A nanobody against TsaE

A tyrosine sits on a helix of the target, with an aspartate just before it and a glutamate two residues on, an aromatic ring in acidic surroundings. The target is TsaE from Bacteroidota, a protein of tRNA threonylcarbamoyladenosine biosynthesis, and our binder was a nanobody. Every structure and every effect on binding that you will meet here was computed, and none was measured.

The target sequence: MQQQWLVENAEAIDHIAVELLAAANHNKKFAITGVMGAGKTTLIAAICRALKISDQVSSPTFAIVQEYGTEPPVFHFDLYRVKNTQELEDLGFEDYLESPSYIFIEWPEIIMEHLQQQGFKKINIQITAKNKRIINLER

The starting nanobody: QVQLVESGGGLVQAEGSLRLSCLVSGDISLLGLAGWYRQAPGKQREFVARINRADYTKYADSVRGRFTISKDNSKKTLYLQMGSLQPEDTAVYYCRLSRGYDYWGQGTQVTVSS

Computed backbone of the complex, before any changes:
Amino acid sequence: MQQQWLVENAEAIDHIAVELLAAANHNKKFAITGVMGAGKTTLIAAICRALKISDQVSSPTFAIVQEYGTEPPVFHFDLYRVKNTQELEDLGFEDYLESPSYIFIEWPEIIMEHLQQQGFKKINIQITAKNKRIINLER
Amino acid sequence: QVQLVESGGGLVQAEGSLRLSCLVSGDISLLGLAGWYRQAPGKQREFVARINRADYTKYADSVRGRFTISKDNSKKTLYLQMGSLQPEDTAVYYCRLSRGYDYWGQGTQVTVSS
């Protein structure tokens, strides 16, 4: 079953993050899609707050991966600049996928099929005509 | 069964050095996200250092430049070389291997005297 939320205001994002974690049914692996500026990193920040992580969340543009928290860590990837799967292999990407930690991957398209085979749930963020956000969690 | 056993802890003077080892036994390789954590009395366990299969490392800010994580896959052993030790480094040090499941050692005490 797919679930959907409309983001009405800033407080809604935090409540949506709690509901999204519950709907994920203990799944910790998320592939997040949406156009530039859709709010992918903002949603990840809200989810991290719901997990009681106080670190400042930002897109990991240069390092490709950012880590938040320490027990367990949360891994946040941004694959926007990744040109091929060999770059991910060279970084040891599979070790993160095999970790029982929370993983959030922005711009996952280059490896989406592999992520789905690894049990990642897809989150899509759409921008509406009134510049609001619809968040979709796929099964 | 998989077991992680830390060794090399002890009492050391400030500015001293110590090398921790973590032997991984059982039917598992050291190919995974491996690391060191520590817990001081009355505090939560905190991250120290991590290494992956491609030898990419990450360090906590408090230990960067002083500690070096490494591994020897053939000996299934993870290492933490600790230099320039300070009293605030006093803690029980735990090794961790993440591979489908989180495996933790029982810990080794490091005590740094002033």
């Amino acid at each position: 079953m797919q679930q959907q939320w409309l983001v009405e205001n800033a407080e809604a994002i935090d409540h949506i993050a709690v509901e999204l974690l519950a709907a994920a049914n203990h799944n910790k692996k998320f592939a997040i899609t949406g156009v530039m500026g859709a709010g992918k990193t903002t949603l990840i920040a809200a989810i991290c707050r719901a997990l009681k992580i106080s670190d400042q969340v930002s897109s990991p543009t240069f390092a490709i991966v950012q880590e938040y928290g320490t027990e367990p860590p949360v891994f946040h990837f941004d694959l926007y600049r990744v040109k091929n799967t060999q770059e991910l292999e060279d970084l040891g990407f599979e070790d993160y996928l095999e970790s029982p930690s929370y993983i959030f991957i922005e711009w996952p398209e280059i490896i989406m099929e592999h992520l789905q085979q690894q049990g990642f749930k897809k989150i899509n963020i759409q921008i509406t005509a009134k510049n609001k956000r619809i968040i979709n969690l796929e099964r | 069964q998989v077991q992680l056993v830390e060794s090399g802890g002890g009492l050391v003077q400030a500015e001293g050095s110590l090398r921790l080892s973590c032997l991984v036994s059982g039917d598992i390789s050291l190919l995974g996200l491996a690391g060191w954590y520590r817990q001081a009395p009355g505090k939560q366990r905190e991250f120290v250092a991590r290494i992956n299969r491609a030898d990419y490392t990450k360090y906590a800010d408090s230990v960067r430049g002083r500690f070096t994580i490494s591994k020897d896959n053939s000996k299934k052993t993870l290492y933490l070389q600790m230099g320039s030790l300070q009293p605030e480094d006093t803690a029980v040090y735990y090794c961790r291997l993440s591979r489908g499941y989180d495996y933790w050692g029982q810990g080794t005490q490091v005590t740094v005297s002033s």

Residues are numbered sequentially along each chain, not by an antibody scheme. At the outset, the binder's Leu33, in CDR1, lay against that tyrosine, Tyr96, and against Phe75. In CDR2, Arg50 formed a salt bridge with the target's Glu67, and Arg53 did so with its Asp95 and Glu98. Each round added a pair of mutations to the best design so far, which we will call the reference.

We began with Leu31 to Tyr and Gly100 to Met, which gave a loss in predicted affinity. The binder's Leu31 had only grazed the target's Asp95, while Gly100, in CDR3, shared a backbone hydrogen bond with the target's Glu98. The variant could not be placed reliably on the target. Glycine permits backbone shapes that other residues resist, which may have mattered, but either mutation could have been responsible.

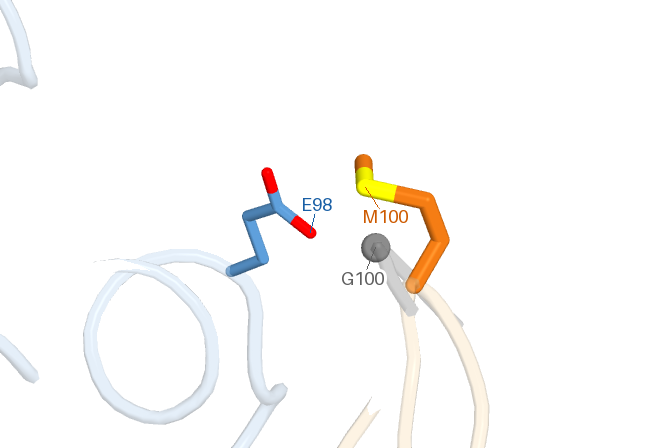
Gly100 to Met beside the target's Glu98, with the old side chain in gray, the new one in orange and the target in blue. Throughout, dashed lines are the polar contacts of just the one model drawn; the discussion ignores those that don't recur across predictions.

Next came Tyr56 to Pro and Lys58 to Ile, and the computed consequence for complex formation was a loss. Both positions lie in CDR2, where Tyr56 had rested on the target's Leu91 and Lys58 had brushed its Glu67. No trustworthy arrangement emerged. Proline restricts the backbone and removes an amide hydrogen, so it may have distorted the loop.

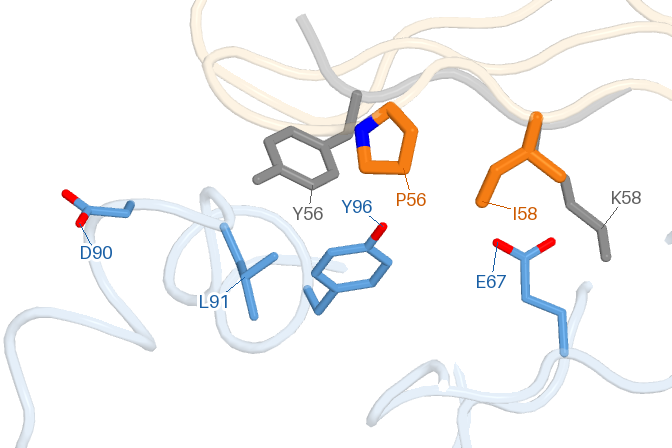
Tyr56 to Pro and Lys58 to Ile, laid onto the reference pose near the target's Glu67 and Leu91.

In terms of predicted binding, Leu33 to Ser with Arg99 to Asn was a step backward. The binder's Leu33 had covered the target's Phe75 and Tyr96, whereas Arg99 had hardly reached its Glu98. The variant's position was uncertain. A small, polar serine is a poor cover for aromatic rings, making it the likelier cause.

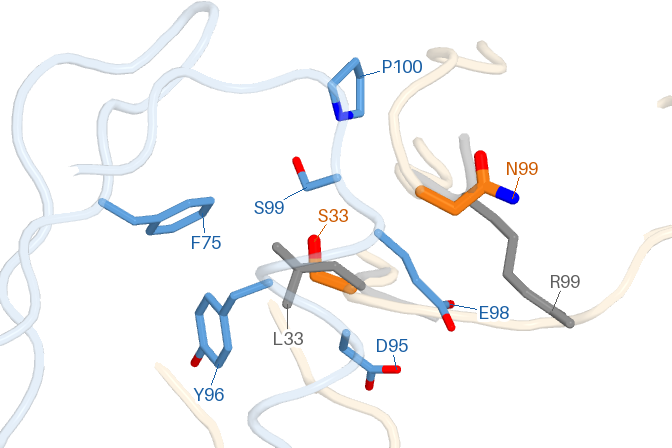
Leu33 to Ser and Arg99 to Asn, laid onto the reference pose near the target's Phe75, Tyr96 and Glu98.

Tyr56 to Ser with Ser98 to Glu, set against the target, showed a gain in predicted affinity. Ser56 gave up the tyrosine's contact with Leu91. The binder's new Glu98, in CDR3, only skimmed the target's Asp95 and Ser99, much as the serine had skimmed Ser99 and Pro100. These contacts did not explain the gain, but the whole nanobody shifted. Its Arg50 settled against Glu67 and Pro73, and its Asn52 traded a hydrogen bond to the Leu91 backbone for one to Tyr96, while Arg45 lost a salt bridge with Glu71. This variant became the reference.

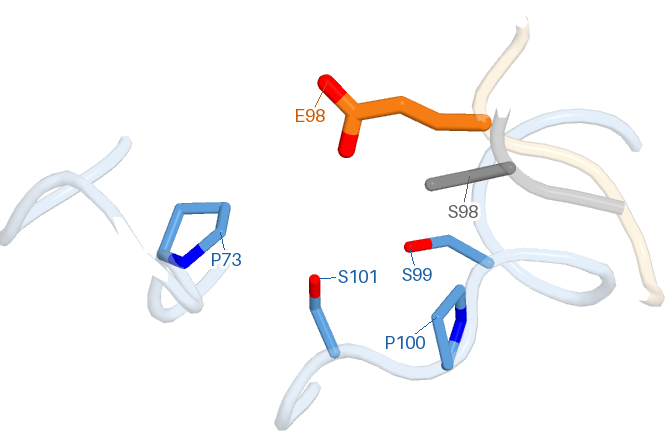
Ser98 to Glu near the target's Pro73, Ser99, Pro100 and Ser101.

For Arg50 to Trp with Arg53 to Phe, the modelled effect on the complex was a large loss. The binder's Arg50 had paired with Glu67 while lying along Pro73 and Phe75, and Arg53 had paired with Asp95 and touched Gly92. No dependable binding mode was found. Aromatic rings offer surface but no positive charge, and this acidic site probably needed the charge.

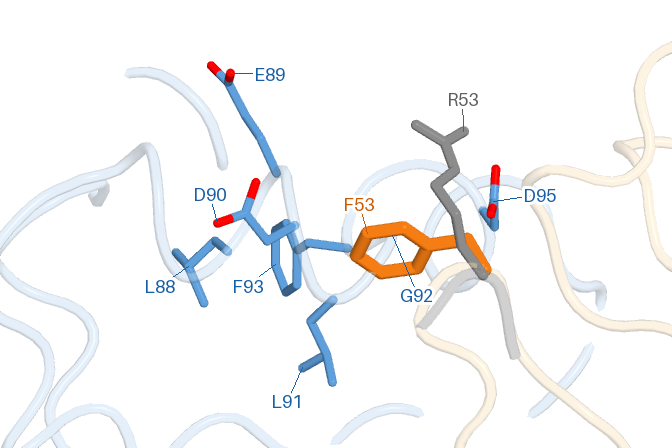
Arg53 to Phe, laid onto the reference pose near the target's Asp90, Leu91, Gly92 and Asp95.

Arg53 to Pro with Lys58 to Ile fell far behind the reference in expected binding. Proline could not replace the salt bridge to the target's Asp95, and the isoleucine displaced a lysine that now rested on Glu67. The placement was again unresolved. Removing positive charge from beside carboxylates was a plausible cause, as was a stiffened CDR2.

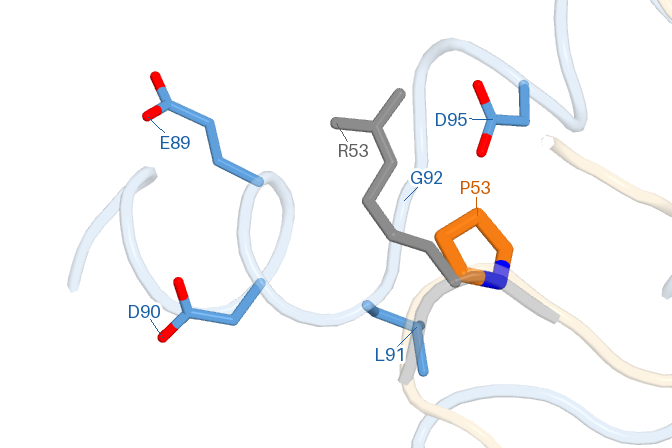
Arg53 to Pro, laid onto the reference pose near the target's Leu91, Gly92 and Asp95.

The variant with Gly32 to Asn and Glu98 to Lys showed a large drop in predicted affinity. Both binder residues had been at the fringe of the target's Asp95, with Glu98 also near Ser99, and the variant found no convincing fit. You might expect a lysine to suit an acidic surface, and such faint contacts did not tell us why this pair fared so badly.

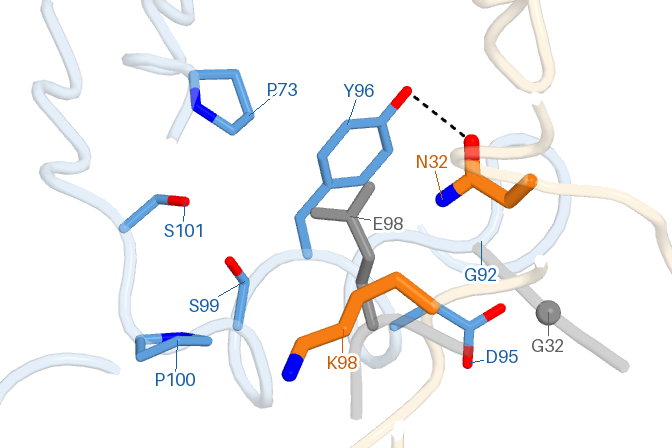
Glu98 to Lys and Gly32 to Asn near the target's Asp95, Tyr96 and Ser99.

With Ala54 to Ser and Glu98 to Leu, complex formation was computed to suffer greatly. Ala54, in CDR2, had made only glancing contact with the target's Asp90 and Leu91, and the binder's Glu98 was still lightly engaged. No reliable complex resulted. Alanine to serine is a modest change, so suspicion fell on the loss of the glutamate, though the contacts left this open.

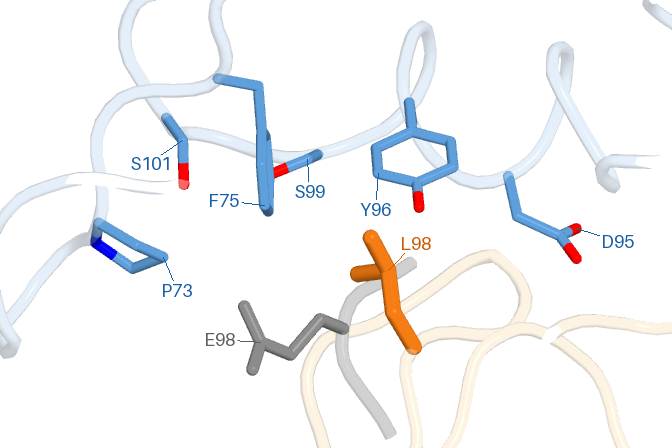
Glu98 to Leu near the target's Phe75, Asp95, Ser99 and Ser101.

As for predicted binding, Arg53 to His with Arg99 to Lys was a long step backward. In the reference, the binder's Arg53 formed a salt bridge with Asp95, and its Arg99 with the target's Glu98. The variant could not be positioned with any certainty. Histidine is shorter and mostly neutral, and lysine keeps the charge but lacks arginine's broad, forked tip, so both pairings may have weakened.

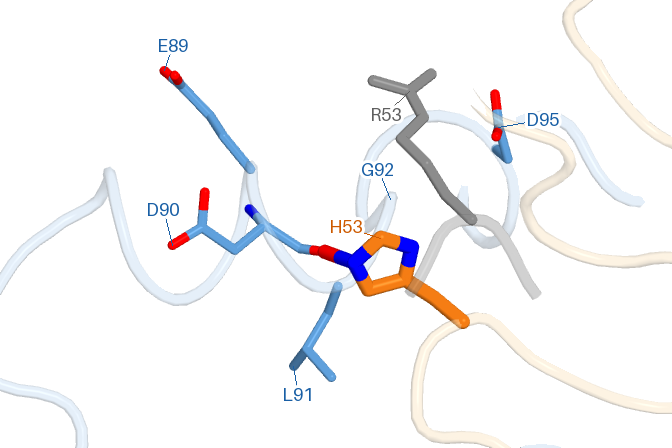
Arg53 to His near the target's Asp90, Leu91, Gly92 and Asp95.

Gly32 to Asp with Glu98 to Lys, modelled against the target, lost a great deal of affinity. The light contacts with the target's Asp95 and Ser99 gave way to an undefined arrangement. An aspartate at binder position 32 could have repelled Asp95, but the neutral asparagine had also fared badly alongside this lysine. The lysine, the loss of glycine, or both may have been the cause.

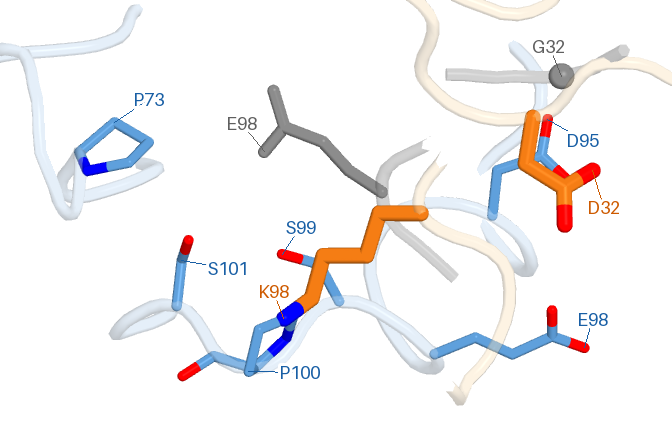
Glu98 to Lys and Gly32 to Asp, laid onto the reference pose near the target's Asp95, Glu98 and Ser99.

We then had Asn52 to Thr and Asp102 to Phe, whose predicted consequence for the complex was a gain. The binder's Asn52 had touched and hydrogen-bonded to Tyr96. Thr52 still touched that ring, but also lay against Leu91 and Gly92 and hydrogen-bonded to the Leu91 backbone, as suits a residue with both a methyl and a hydroxyl. In CDR3, Asp102 had held no lasting contact, whereas Phe102 rested on the target's Pro73, Pro100 and Ser101. Proline rings are good partners for an aromatic face. The nanobody shifted, bringing framework Tyr37 into a hydrogen bond with Glu67, while Arg50 left Pro73. Either mutation could have helped, and both entered the reference.

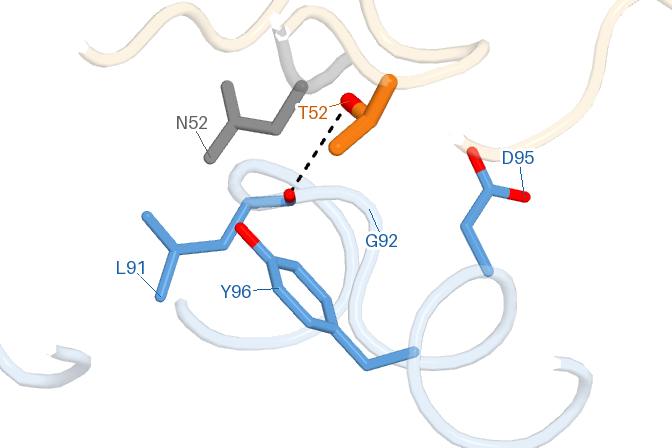
Asn52 to Thr beside the target's Leu91, Gly92, Asp95 and Tyr96.

In computed binding, Arg53 to Tyr with Glu98 to Leu stood far below this reference. The binder's Arg53 had been bridging the target's Asp95 and Glu98, and the binder's own Glu98 now hydrogen-bonded to Ser99 and Ser101. The variant had no well-defined placement. Tyrosine cannot form salt bridges, and a leucine side chain cannot accept hydrogen bonds, so either loss could account for the result.

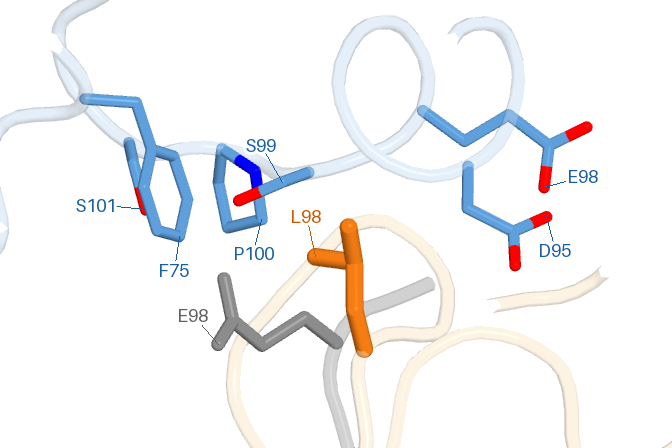
Glu98 to Leu, laid onto the reference pose near the target's Ser99, Pro100 and Ser101.

Gly100 to Arg with Phe102 to Asn gave a steep fall in predicted affinity. The binder's Arg100 kept the backbone hydrogen bond to the target's Glu98, but Asn102 only grazed Pro100 where the phenylalanine had covered the proline patch. The nanobody moved, and its Tyr37 switched from Glu67 to Glu71. The lost aromatic packing was the more evident explanation, though it was not tested alone.

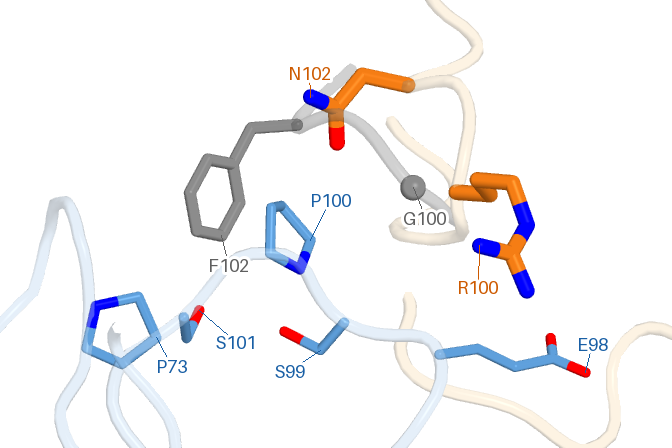
Phe102 to Asn and Gly100 to Arg near the target's Pro73, Glu98, Pro100 and Ser101.

For Gly32 to Ala with Phe102 to Val, the expected result for the complex was a heavy loss. The binder's Gly32 had scarcely met Asp95, while Phe102 had spanned Pro73, Pro100 and Ser101, and no credible fit replaced these contacts. Valine is hydrophobic but short, so the patch may have needed a broad ring. Position 32 may equally have had no room for a side chain.

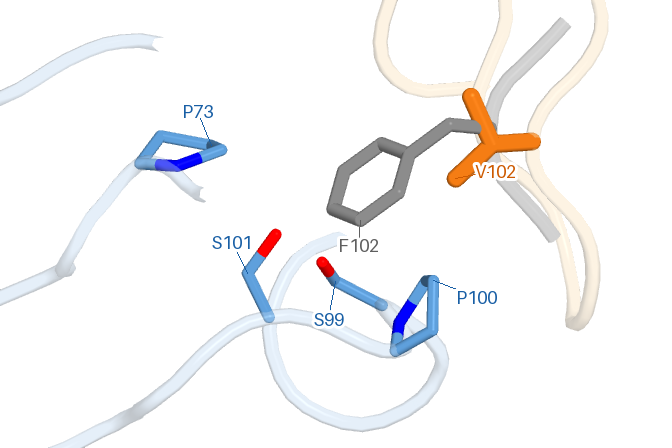
Phe102 to Val near the target's Pro73, Pro100 and Ser101.

Leu33 to Ile with Lys58 to Arg was a step down in predicted binding. The binder's Ile33 met Phe75, Asp95 and Tyr96, just as leucine had. Lys58 had brushed Ala63 and Val65, whereas Arg58 formed a salt bridge with Asp55, touched Glu67 and hydrogen-bonded to the Gly69 backbone. That sounds attractive, but the nanobody shifted, Tyr37 lost its bond to Glu67, and Arg45 lost a backbone bond to Thr70. The new contacts may have come at the expense of a better overall seating.

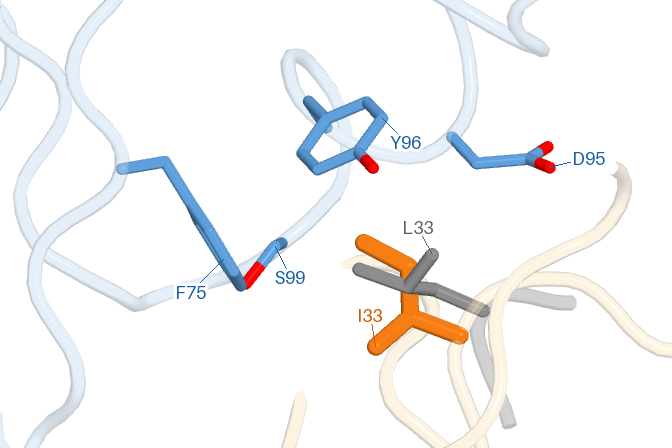
Leu33 to Ile beside the target's Phe75, Asp95 and Tyr96.

Ser56 to Asn with Lys58 to Ala, assessed against the target, brought a gain in predicted affinity. The binder's Asn56 lay on Leu91, as Ser56 had come to do, and Ala58 gave up the lysine's faint contacts with Ala63 and Val65. Elsewhere, Tyr37 packed against Glu67, and the binder's Glu98 reached Phe75, although it also came near the like charge of Glu67. A small residue at position 58 may have allowed closer seating, but the mutated residues' own contacts did not explain the gain. Both mutations were kept.

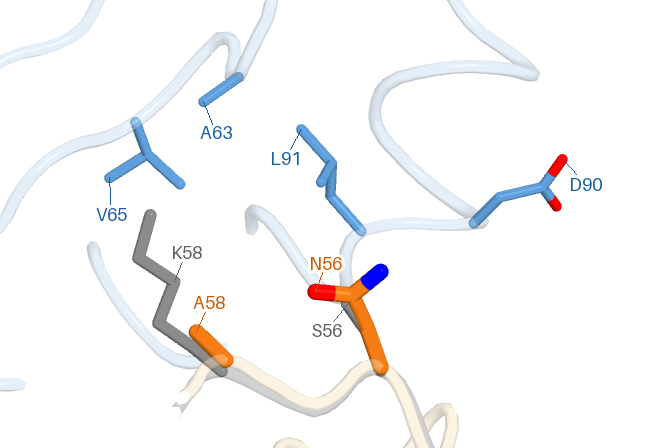
Ser56 to Asn and Lys58 to Ala near the target's Ala63, Val65, Asp90 and Leu91.

That variant was the best overall, with a confidently modelled interface and far better predicted binding than the start. It carried Asn52 to Thr, Tyr56 to Asn, Lys58 to Ala, Ser98 to Glu and Asp102 to Phe.

Its sequence: QVQLVESGGGLVQAEGSLRLSCLVSGDISLLGLAGWYRQAPGKQREFVARITRADNTAYADSVRGRFTISKDNSKKTLYLQMGSLQPEDTAVYYCRLERGYFYWGQGTQVTVSS

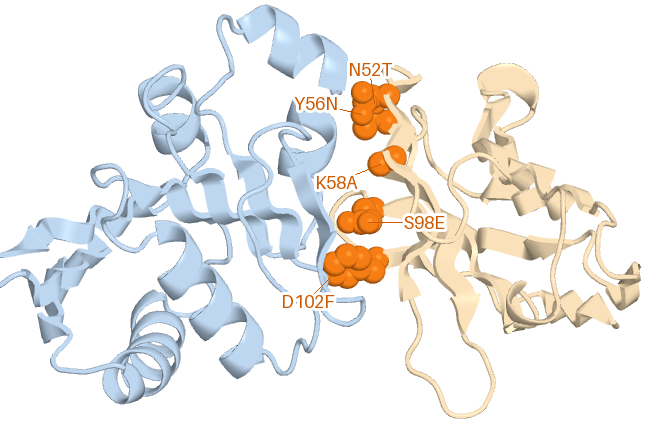
The whole final complex, with the target in pale blue, the binder in pale orange and the side chains that differ from the start as orange spheres.

So what did this target want? Remembering that mutations always came in pairs, the predictions favored arginines facing its carboxylates: the binder's Arg50 and Arg96 at Glu67, Arg45 at Glu71, Arg53 at Asp95 and Glu98, and Arg99 at Glu98. They favored hydrophobic cover in between, with Leu33 on Phe75 and Tyr96, and an aromatic ring at binder position 102 on Pro73 and Pro100. Polar partners completed the fit, with the binder's Thr52 at the Leu91 backbone, Tyr37 at Glu67 and Glu98 at Ser99. The best design also had a compact polar residue at 56 and a small one at 58.

The predictions argued against replacing Arg50 or Arg53, shrinking Leu33 or Phe102, putting proline into CDR2, adding side chains at Gly32 or Gly100, and exchanging the binder's Glu98 for lysine or leucine. Even on this acidic surface, they favored a charge only where it suited the seating of the whole nanobody.